# Designing a minibinder for a DUF523 domain-containing protein

How can a small protein cover greasy side chains without stranding the polar groups between them? This site on a DUF523 domain-containing protein mixes both across helices, strands and loops, and burying a polar group without a partner costs energy.

Target sequence: MIISACLIGVNCVYDGTNNKTEQILALQKRYLLIPLCPEQLGGLPTPRIPACIVKGTGKEVIKGEGFLTNRRGKDVTANFLKGAKESLTIARFVNAKLAILKERSPSCGVHEIYNREPNTKKDRKVKGCGVTTACFLQEGIKVISNEKLLKDKGVLNNFE

Starting binder, 86 residues: GNYSDFYPSEEGMKKFIEYKKENPEEYDEEFLKESLEEVKKLLKYVKKKKLKGWKAKLAHALIRQIFNSEKKNRKKRKELLEKLVS

Computed backbone of the complex, before any changes:
Amino acid sequence: MIISACLIGVNCVYDGTNNKTEQILALQKRYLLIPLCPEQLGGLPTPRIPACIVKGTGKEVIKGEGFLTNRRGKDVTANFLKGAKESLTIARFVNAKLAILKERSPSCGVHEIYNREPNTKKDRKVKGCGVTTACFLQEGIKVISNEKLLKDKGVLNNFE
Amino acid sequence: GNYSDFYPSEEGMKKFIEYKKENPEEYDEEFLKESLEEVKKLLKYVKKKKLKGWKAKLAHALIRQIFNSEKKNRKKRKELLEKLVS
């Protein structure tokens, strides 16, 4: 299965940290985990200036109807789209049917993302998915958020 | 920009090994020694294949995960790695 690399301790978060979660890391004993970071695959450095989807969600971005900017106003949409495409290529190569992705990430968010409000430049949490998640869902790869996995200890039994 | 320190490079591998030595309760010394030798062999193999783009990133991710996986999953990682370079 595919996993957001930060969840297993890879320092790929925009600030150079990780989101290591011991309960998720323990899945390595039963499952072959293929870690990736779509933002790094898309050519963004670590550390990097954080980005948000400005309009819509990841679904709009993959249709060409949305875009992302970083906190300095640079358009990074192409990086996120490249990262999603390379993530999908990897998932197909390893025959992954399931991904565990980091909630609220602009690439990996499953149920929630942040939108940047243009007037105040504040981030607002909205219902929707990230760019890579949208790409995976469109192509029939099932996605579970890290938070859903932690709340529902039996959720992976549905994918045996 | 830089990739994560834990993606496979000689420098990232050194940092990861130093981290594991400081946290010995997670790994025994024999397991770490065997894992290091396997990773060195696989890094040489992948380097000779001159992989680019997502193939290189996936190859290095597979090699990196050897330190964190059970022996049965190492075989599957090696099989994926051979498929990737073939």

All structures and outcomes here are computed, and none has been confirmed by experiment. Every swap is made in the binder, and each variant is compared with the parent, the best design so far.

## Helices 3 and 4 and the N-terminal loop

Is Asn2Thr + Gln65Phe + Asn68Tyr + Lys83Leu neutral for binding? Asn2 grazes target Thr46, Gln65 skims target Ile8, Gln28, Leu33 and Pro35, and Asn68 meets target Gln28. Lys83 lies against target Phe93 and hydrogen-bonds to its backbone.

Prediction: No, it is detrimental, and no reliable bound arrangement emerges. Leucine cannot make lysine's hydrogen bond, but no swap can be blamed individually.

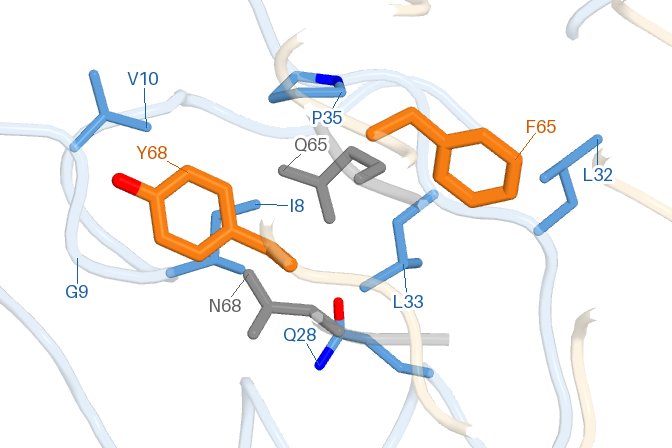
Gln65Phe and Asn68Tyr, laid onto the parent's pose near target Gln28, Leu33 and Pro35, with old side chains gray, new ones orange and target residues blue. Only one of the repeated predictions is pictured each time, with dashes for its possible hydrogen bonds; only those that persist from model to model count as bonds in the text.

Would you expect Asn2Lys + Glu26Lys + Leu62Met + Leu84Met to destabilise the complex? Asn2 and Leu62 brush target Thr46 and Ile34 respectively, Glu26 has no lasting partner, and Leu84 rests on target Phe93.

Prediction: Yes, it is likely destabilised. The binder's placement becomes uncertain, leaving no contacts to explain why.

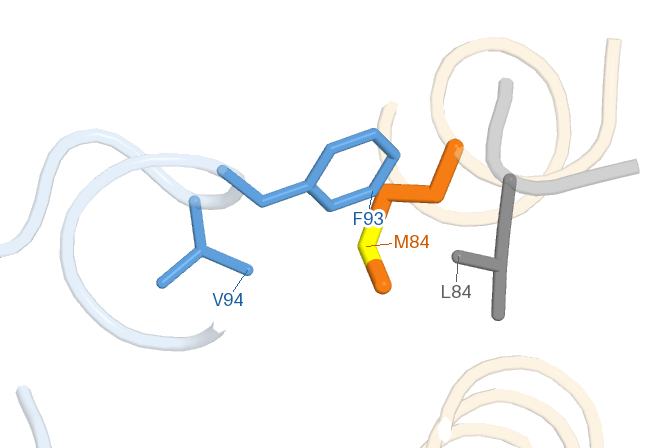
Leu84Met beside target Phe93 and Val94.

Does binding survive Lys76Arg intact? Lys76, on helix 4, just reaches target Leu32.

Prediction: No, it weakens, with no dependable pose. The charge is unchanged, and the cause is unclear.

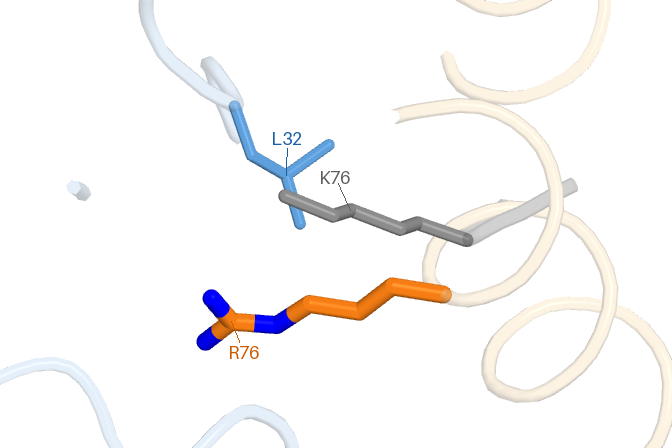
Lys76Arg beside target Leu32.

Is Lys57Tyr harmful or helpful to the complex? Lys57, on helix 3, makes glancing contact with target Gln40 and Leu41.

Prediction: Very helpful, and this variant becomes the parent. Tyr57 nestles against target Leu36 and Leu41 and hydrogen-bonds to Gln40 and the Cys37 backbone. Tyrosine probably suits this mixed patch because its ring covers the leucines while its hydroxyl can pair with polar groups. Elsewhere, binder Arg64, Gln65 and Asn73 gain contacts with target Val10, Gln28 and Leu32 respectively.

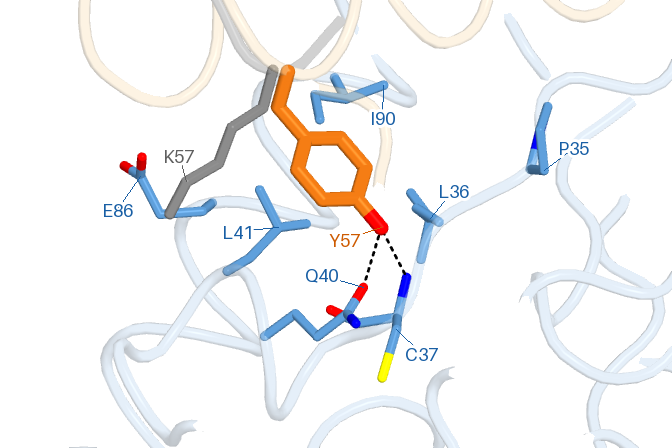
Lys57Tyr among target Leu36, Cys37, Gln40 and Leu41.

What happens to affinity when Lys76Arg enters this new parent? Here Lys76 lies against target Leu32.

Prediction: Affinity holds steady, so the parent stays. Arginine makes the same contact, and its earlier penalty may reflect a less secure starting interface.

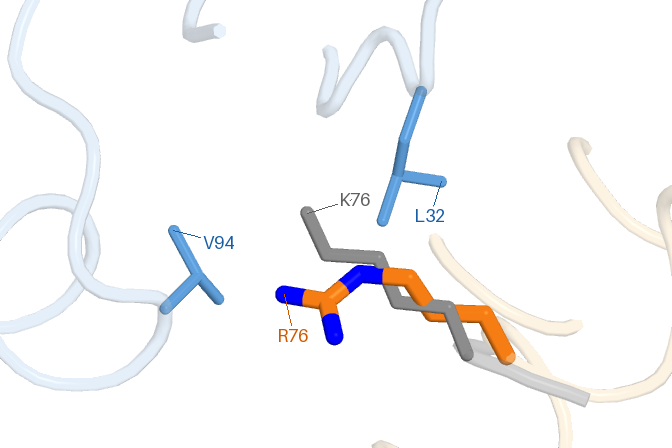
Lys76Arg near target Leu32 and Val94.

## The face of helix 3 and its neighbours

Is Trp54Thr a neutral change? Trp54 spreads across Glu86, Thr89, Ile90 and Phe93 on a target helix.

Prediction: No, it is strongly detrimental. Thr54 hydrogen-bonds to target Glu86 and keeps Ile90, but loses Thr89 and Phe93. Binder Tyr57 also loses its bond to target Gln40, and Leu58 leaves target Ile90. This parent seems to rely on the broad ring to seat helix 3.

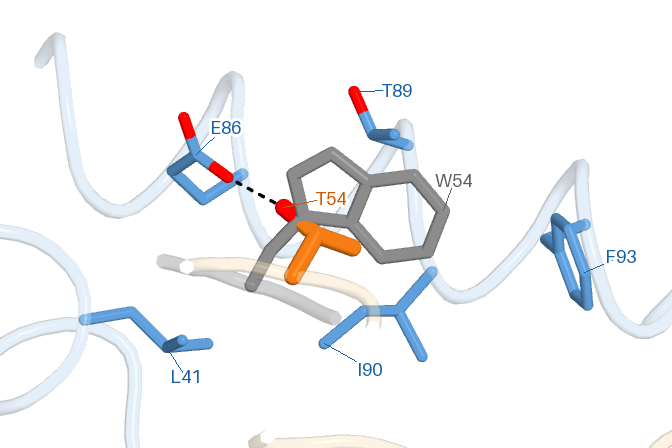
Trp54Thr facing target Glu86, Thr89, Ile90 and Phe93.

Would you expect Leu62Trp to destabilise the complex? Leu62 only brushes Ile34 on a target strand.

Prediction: Yes, probably by a large margin. Trp62 presses more fully against target Ile34, so the contacts do not explain the loss, though the ring may be too bulky here.

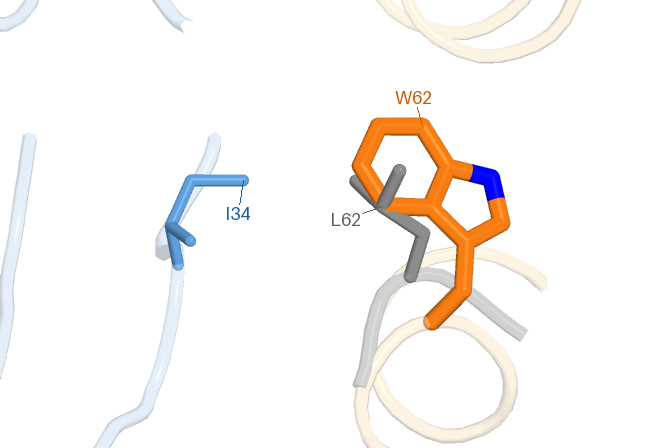
Leu62Trp beside target Ile34.

Does binding survive Pro8Phe + His60Phe + Asn68His + Arg77Tyr intact? Pro8 grazes target Gln40, His60 has no regular partner, Asn68 meets target Gln28, and Arg77 skims target Leu32.

Prediction: Yes, and it improves, so all four swaps carry forward. Tyr77 covers target Leu32 and Ile34 and hydrogen-bonds to the Leu33 backbone. Neither new phenylalanine holds a contact in this model, and His68 only brushes target Gln28. Tyrosine plausibly suits a strand offering both greasy side chains and backbone partners, but its contribution is not isolated.

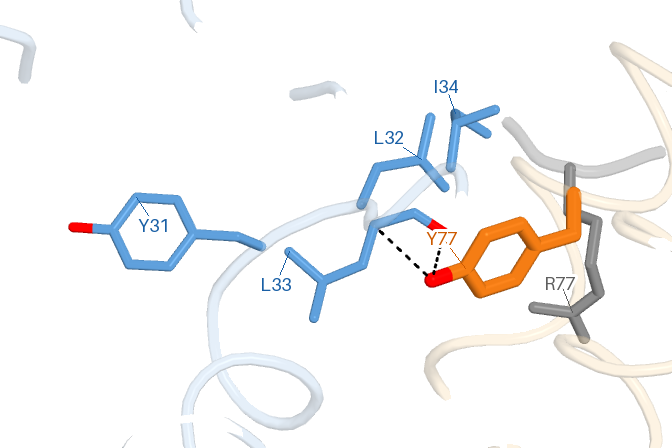
Arg77Tyr along target Leu32, Leu33 and Ile34.

Is Trp54Thr harmful or helpful in this parent? Trp54 still covers target Glu86, Thr89, Ile90 and Phe93, and its backbone hydrogen-bonds to Glu86.

Prediction: Neither; it is roughly neutral, and Trp54 stays. Threonine again bonds to target Glu86 and touches Ile90, while binder Tyr7 gains packing and a backbone hydrogen bond at target Thr46. Support elsewhere may now make the large ring less necessary.

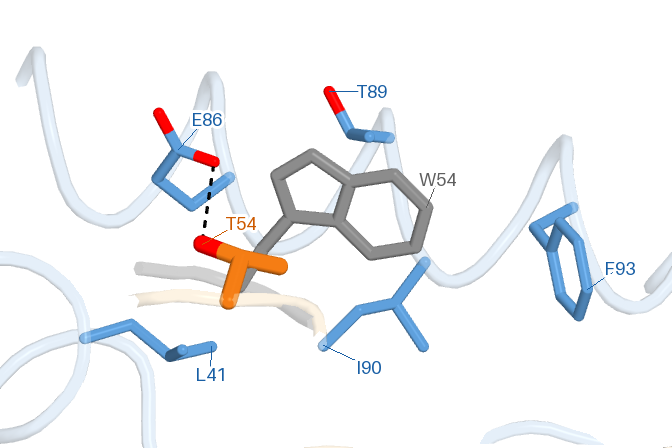
Trp54Thr near target Glu86, Ile90 and Phe93.

What happens to affinity with Leu58Val + Leu62Arg + Asn73Gln + Tyr77Trp? Leu58 sits against target Ile90, Phe93 and Val94, and Tyr77 holds the target's Leu32–Ile34 strand. Leu62 grazes target Ile34, and Asn73 grazes target Gln28 and Lys29.

Prediction: Affinity falls steeply, and the binder finds no convincing pose. A shorter side chain at 58, a charge beside greasy surface and the loss of tyrosine's hydroxyl could each contribute.

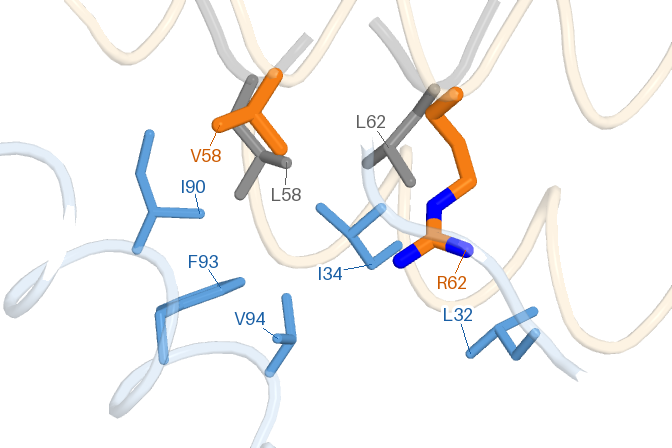
Leu58Val and Leu62Arg, laid onto the parent's pose near target Ile34, Ile90, Phe93 and Val94.

## The N-terminal loop and the target's strands

Is Phe6Tyr neutral for binding? Phe6, in the binder's N-terminal loop, contacts target Asn11, Gln40 and Thr46.

Prediction: Yes, about neutral, and the parent is kept. Tyr6 retains target Gln40 and Thr46 but not Asn11. Its hydroxyl finds no hydrogen bond to the target, which may be why it adds nothing.

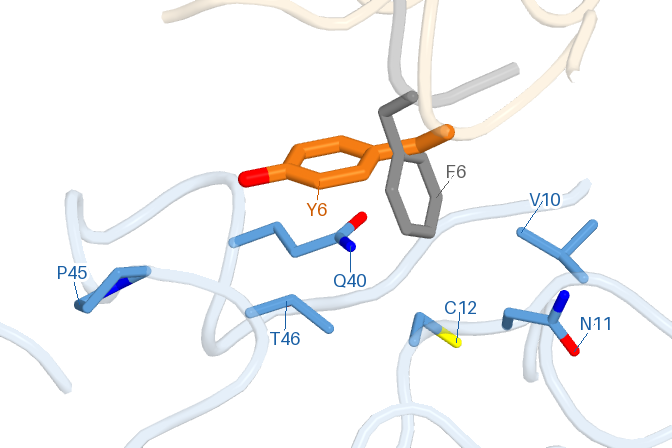
Phe6Tyr near target Asn11, Gln40 and Thr46.

Would you expect Lys76Leu to destabilise the complex? In this parent, Lys76 only skims target Leu32.

Prediction: No, the complex is likely stabilised, and this becomes the parent. Leu76 settles against target Leu32, which probably prefers an uncharged, greasy neighbour to lysine or arginine. Farther away, binder Asp5 gains packing with target Gly9 and Val10 and a backbone-to-backbone hydrogen bond with Asn11, while binder Arg64 leaves Val10.

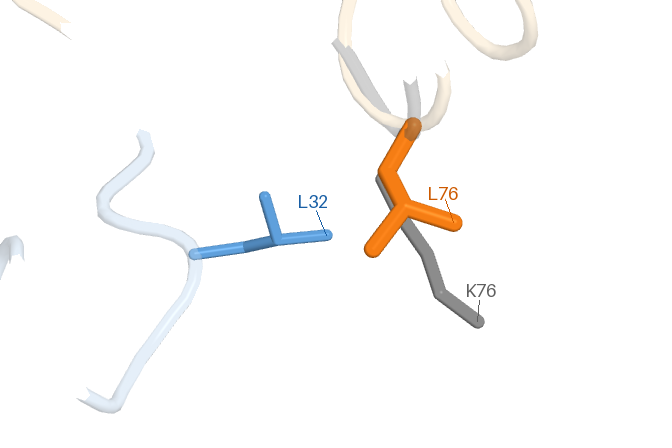
Lys76Leu beside target Leu32.

Does binding survive Asn2Thr + Phe8His + Leu58Ile + Tyr77Lys intact? Asn2 brushes target Lys20, and Phe8 now rests on target Ala5, Val10 and Pro35. Leu58 meets target Ile90 and Phe93, while Tyr77 holds the Leu32–Ile34 strand.

Prediction: No, it weakens greatly. Thr2 has no steady contact, His8 loses target Ala5, and Ile58 trades target Phe93 for Ile34. Lys77 keeps target Leu32 and bonds to the Gln28 backbone, but gives up Leu33 and Ile34. Binder Asp5 also loses its packing. Poorer hydrophobic coverage is a plausible shared cause.

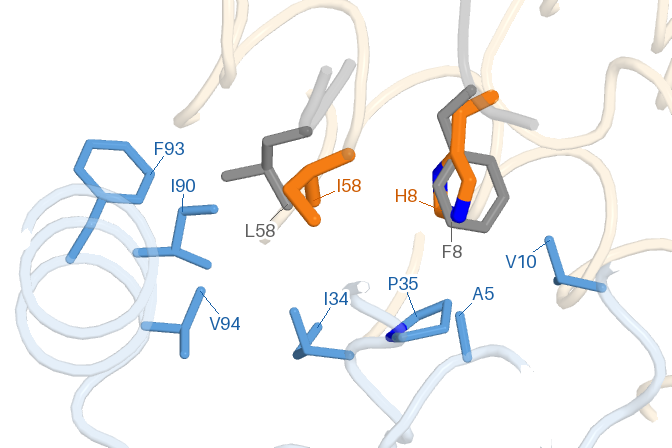
Phe8His and Leu58Ile near target Ala5, Val10, Ile34, Ile90 and Phe93.

Is Leu80Trp harmful or helpful? Leu80, on helix 4, leans on target Val94.

Prediction: Harmful. Trp80 reaches target Leu32, Ile34 and Phe93 as well as Val94, yet binder Asp5 loses its hold on target Gly9, Val10 and Asn11. The larger ring may shift the binder, and new contacts from binder Phe6 and Tyr7 apparently do not compensate.

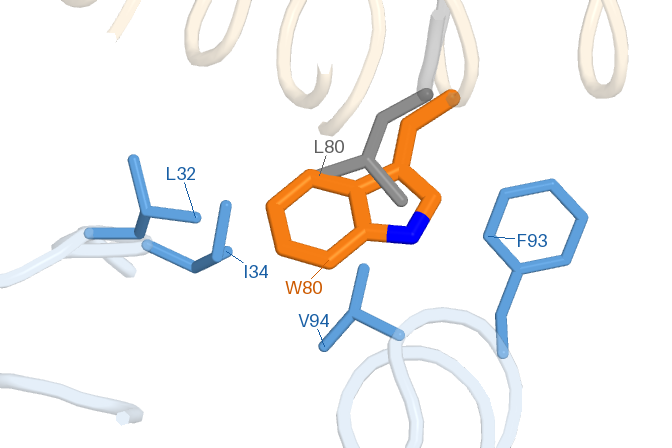
Leu80Trp among target Leu32, Ile34, Phe93 and Val94.

What happens to affinity with Tyr57Val + Gln65Phe + Leu76Glu + Tyr77Leu? Tyr57 engages target Leu36, Cys37, Gln40 and Leu41. Gln65 touches target Pro35 and bonds to Gln28 and the Leu33 backbone. Leu76 meets target Leu32, and Tyr77 spans Leu32–Ile34.

Prediction: Affinity falls sharply, with no trustworthy pose. The swaps remove hydrogen-bonding side chains and put a charge beside target Leu32, all plausible but inseparable causes.

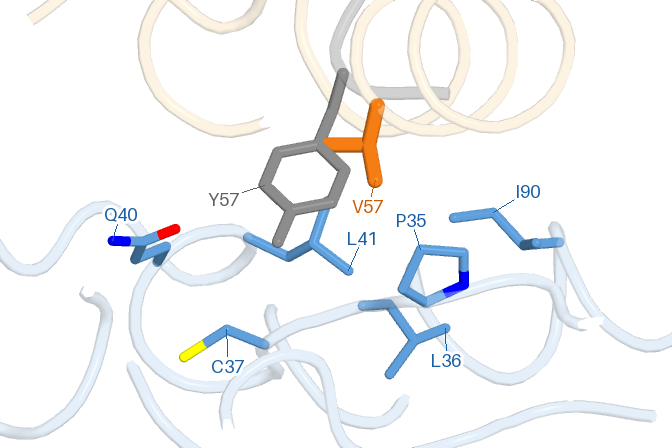
Tyr57Val near target Leu36, Cys37, Gln40 and Leu41.

## The whole interface

The best design carries Pro8Phe + Lys57Tyr + His60Phe + Asn68His + Lys76Leu + Arg77Tyr. It is predicted to bind far better than the start, through a confidently modelled interface.

Final sequence: GNYSDFYFSEEGMKKFIEYKKENPEEYDEEFLKESLEEVKKLLKYVKKKKLKGWKAYLAFALIRQIFHSEKKNRKLYKELLEKLVS

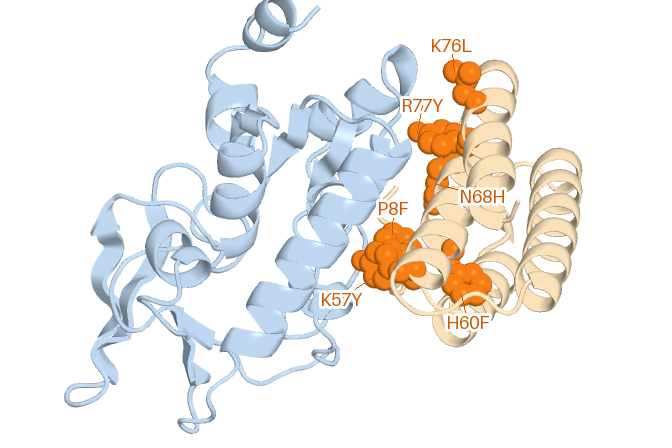
The final complex, with the target pale blue, the binder pale orange and side chains that differ from the start as orange spheres.

The predictions favor hydrophobic packing paired with hydrogen bonds. The clearest evidence supports tyrosine at binder position 57, against target Leu36–Leu41, and leucine at 76, against target Leu32. Tyr77 and Gln65 bond to the target's Leu33 backbone, while Asp5, Tyr7, Phe8 and Arg64 engage its N-terminal region and loops, though none is tested alone.

Around target Ile90, Phe93 and Val94, the models favor keeping leucines at 58, 80 and 84, with Lys83 as a backbone partner. Trp54 is the safer choice, although its importance depends on the parent.

The predictions argue against tryptophan at 62 or 80 and, less certainly, against shortening Leu58 or replacing Gln65 or Tyr77. On this target, extra contact alone does not ensure better predicted binding.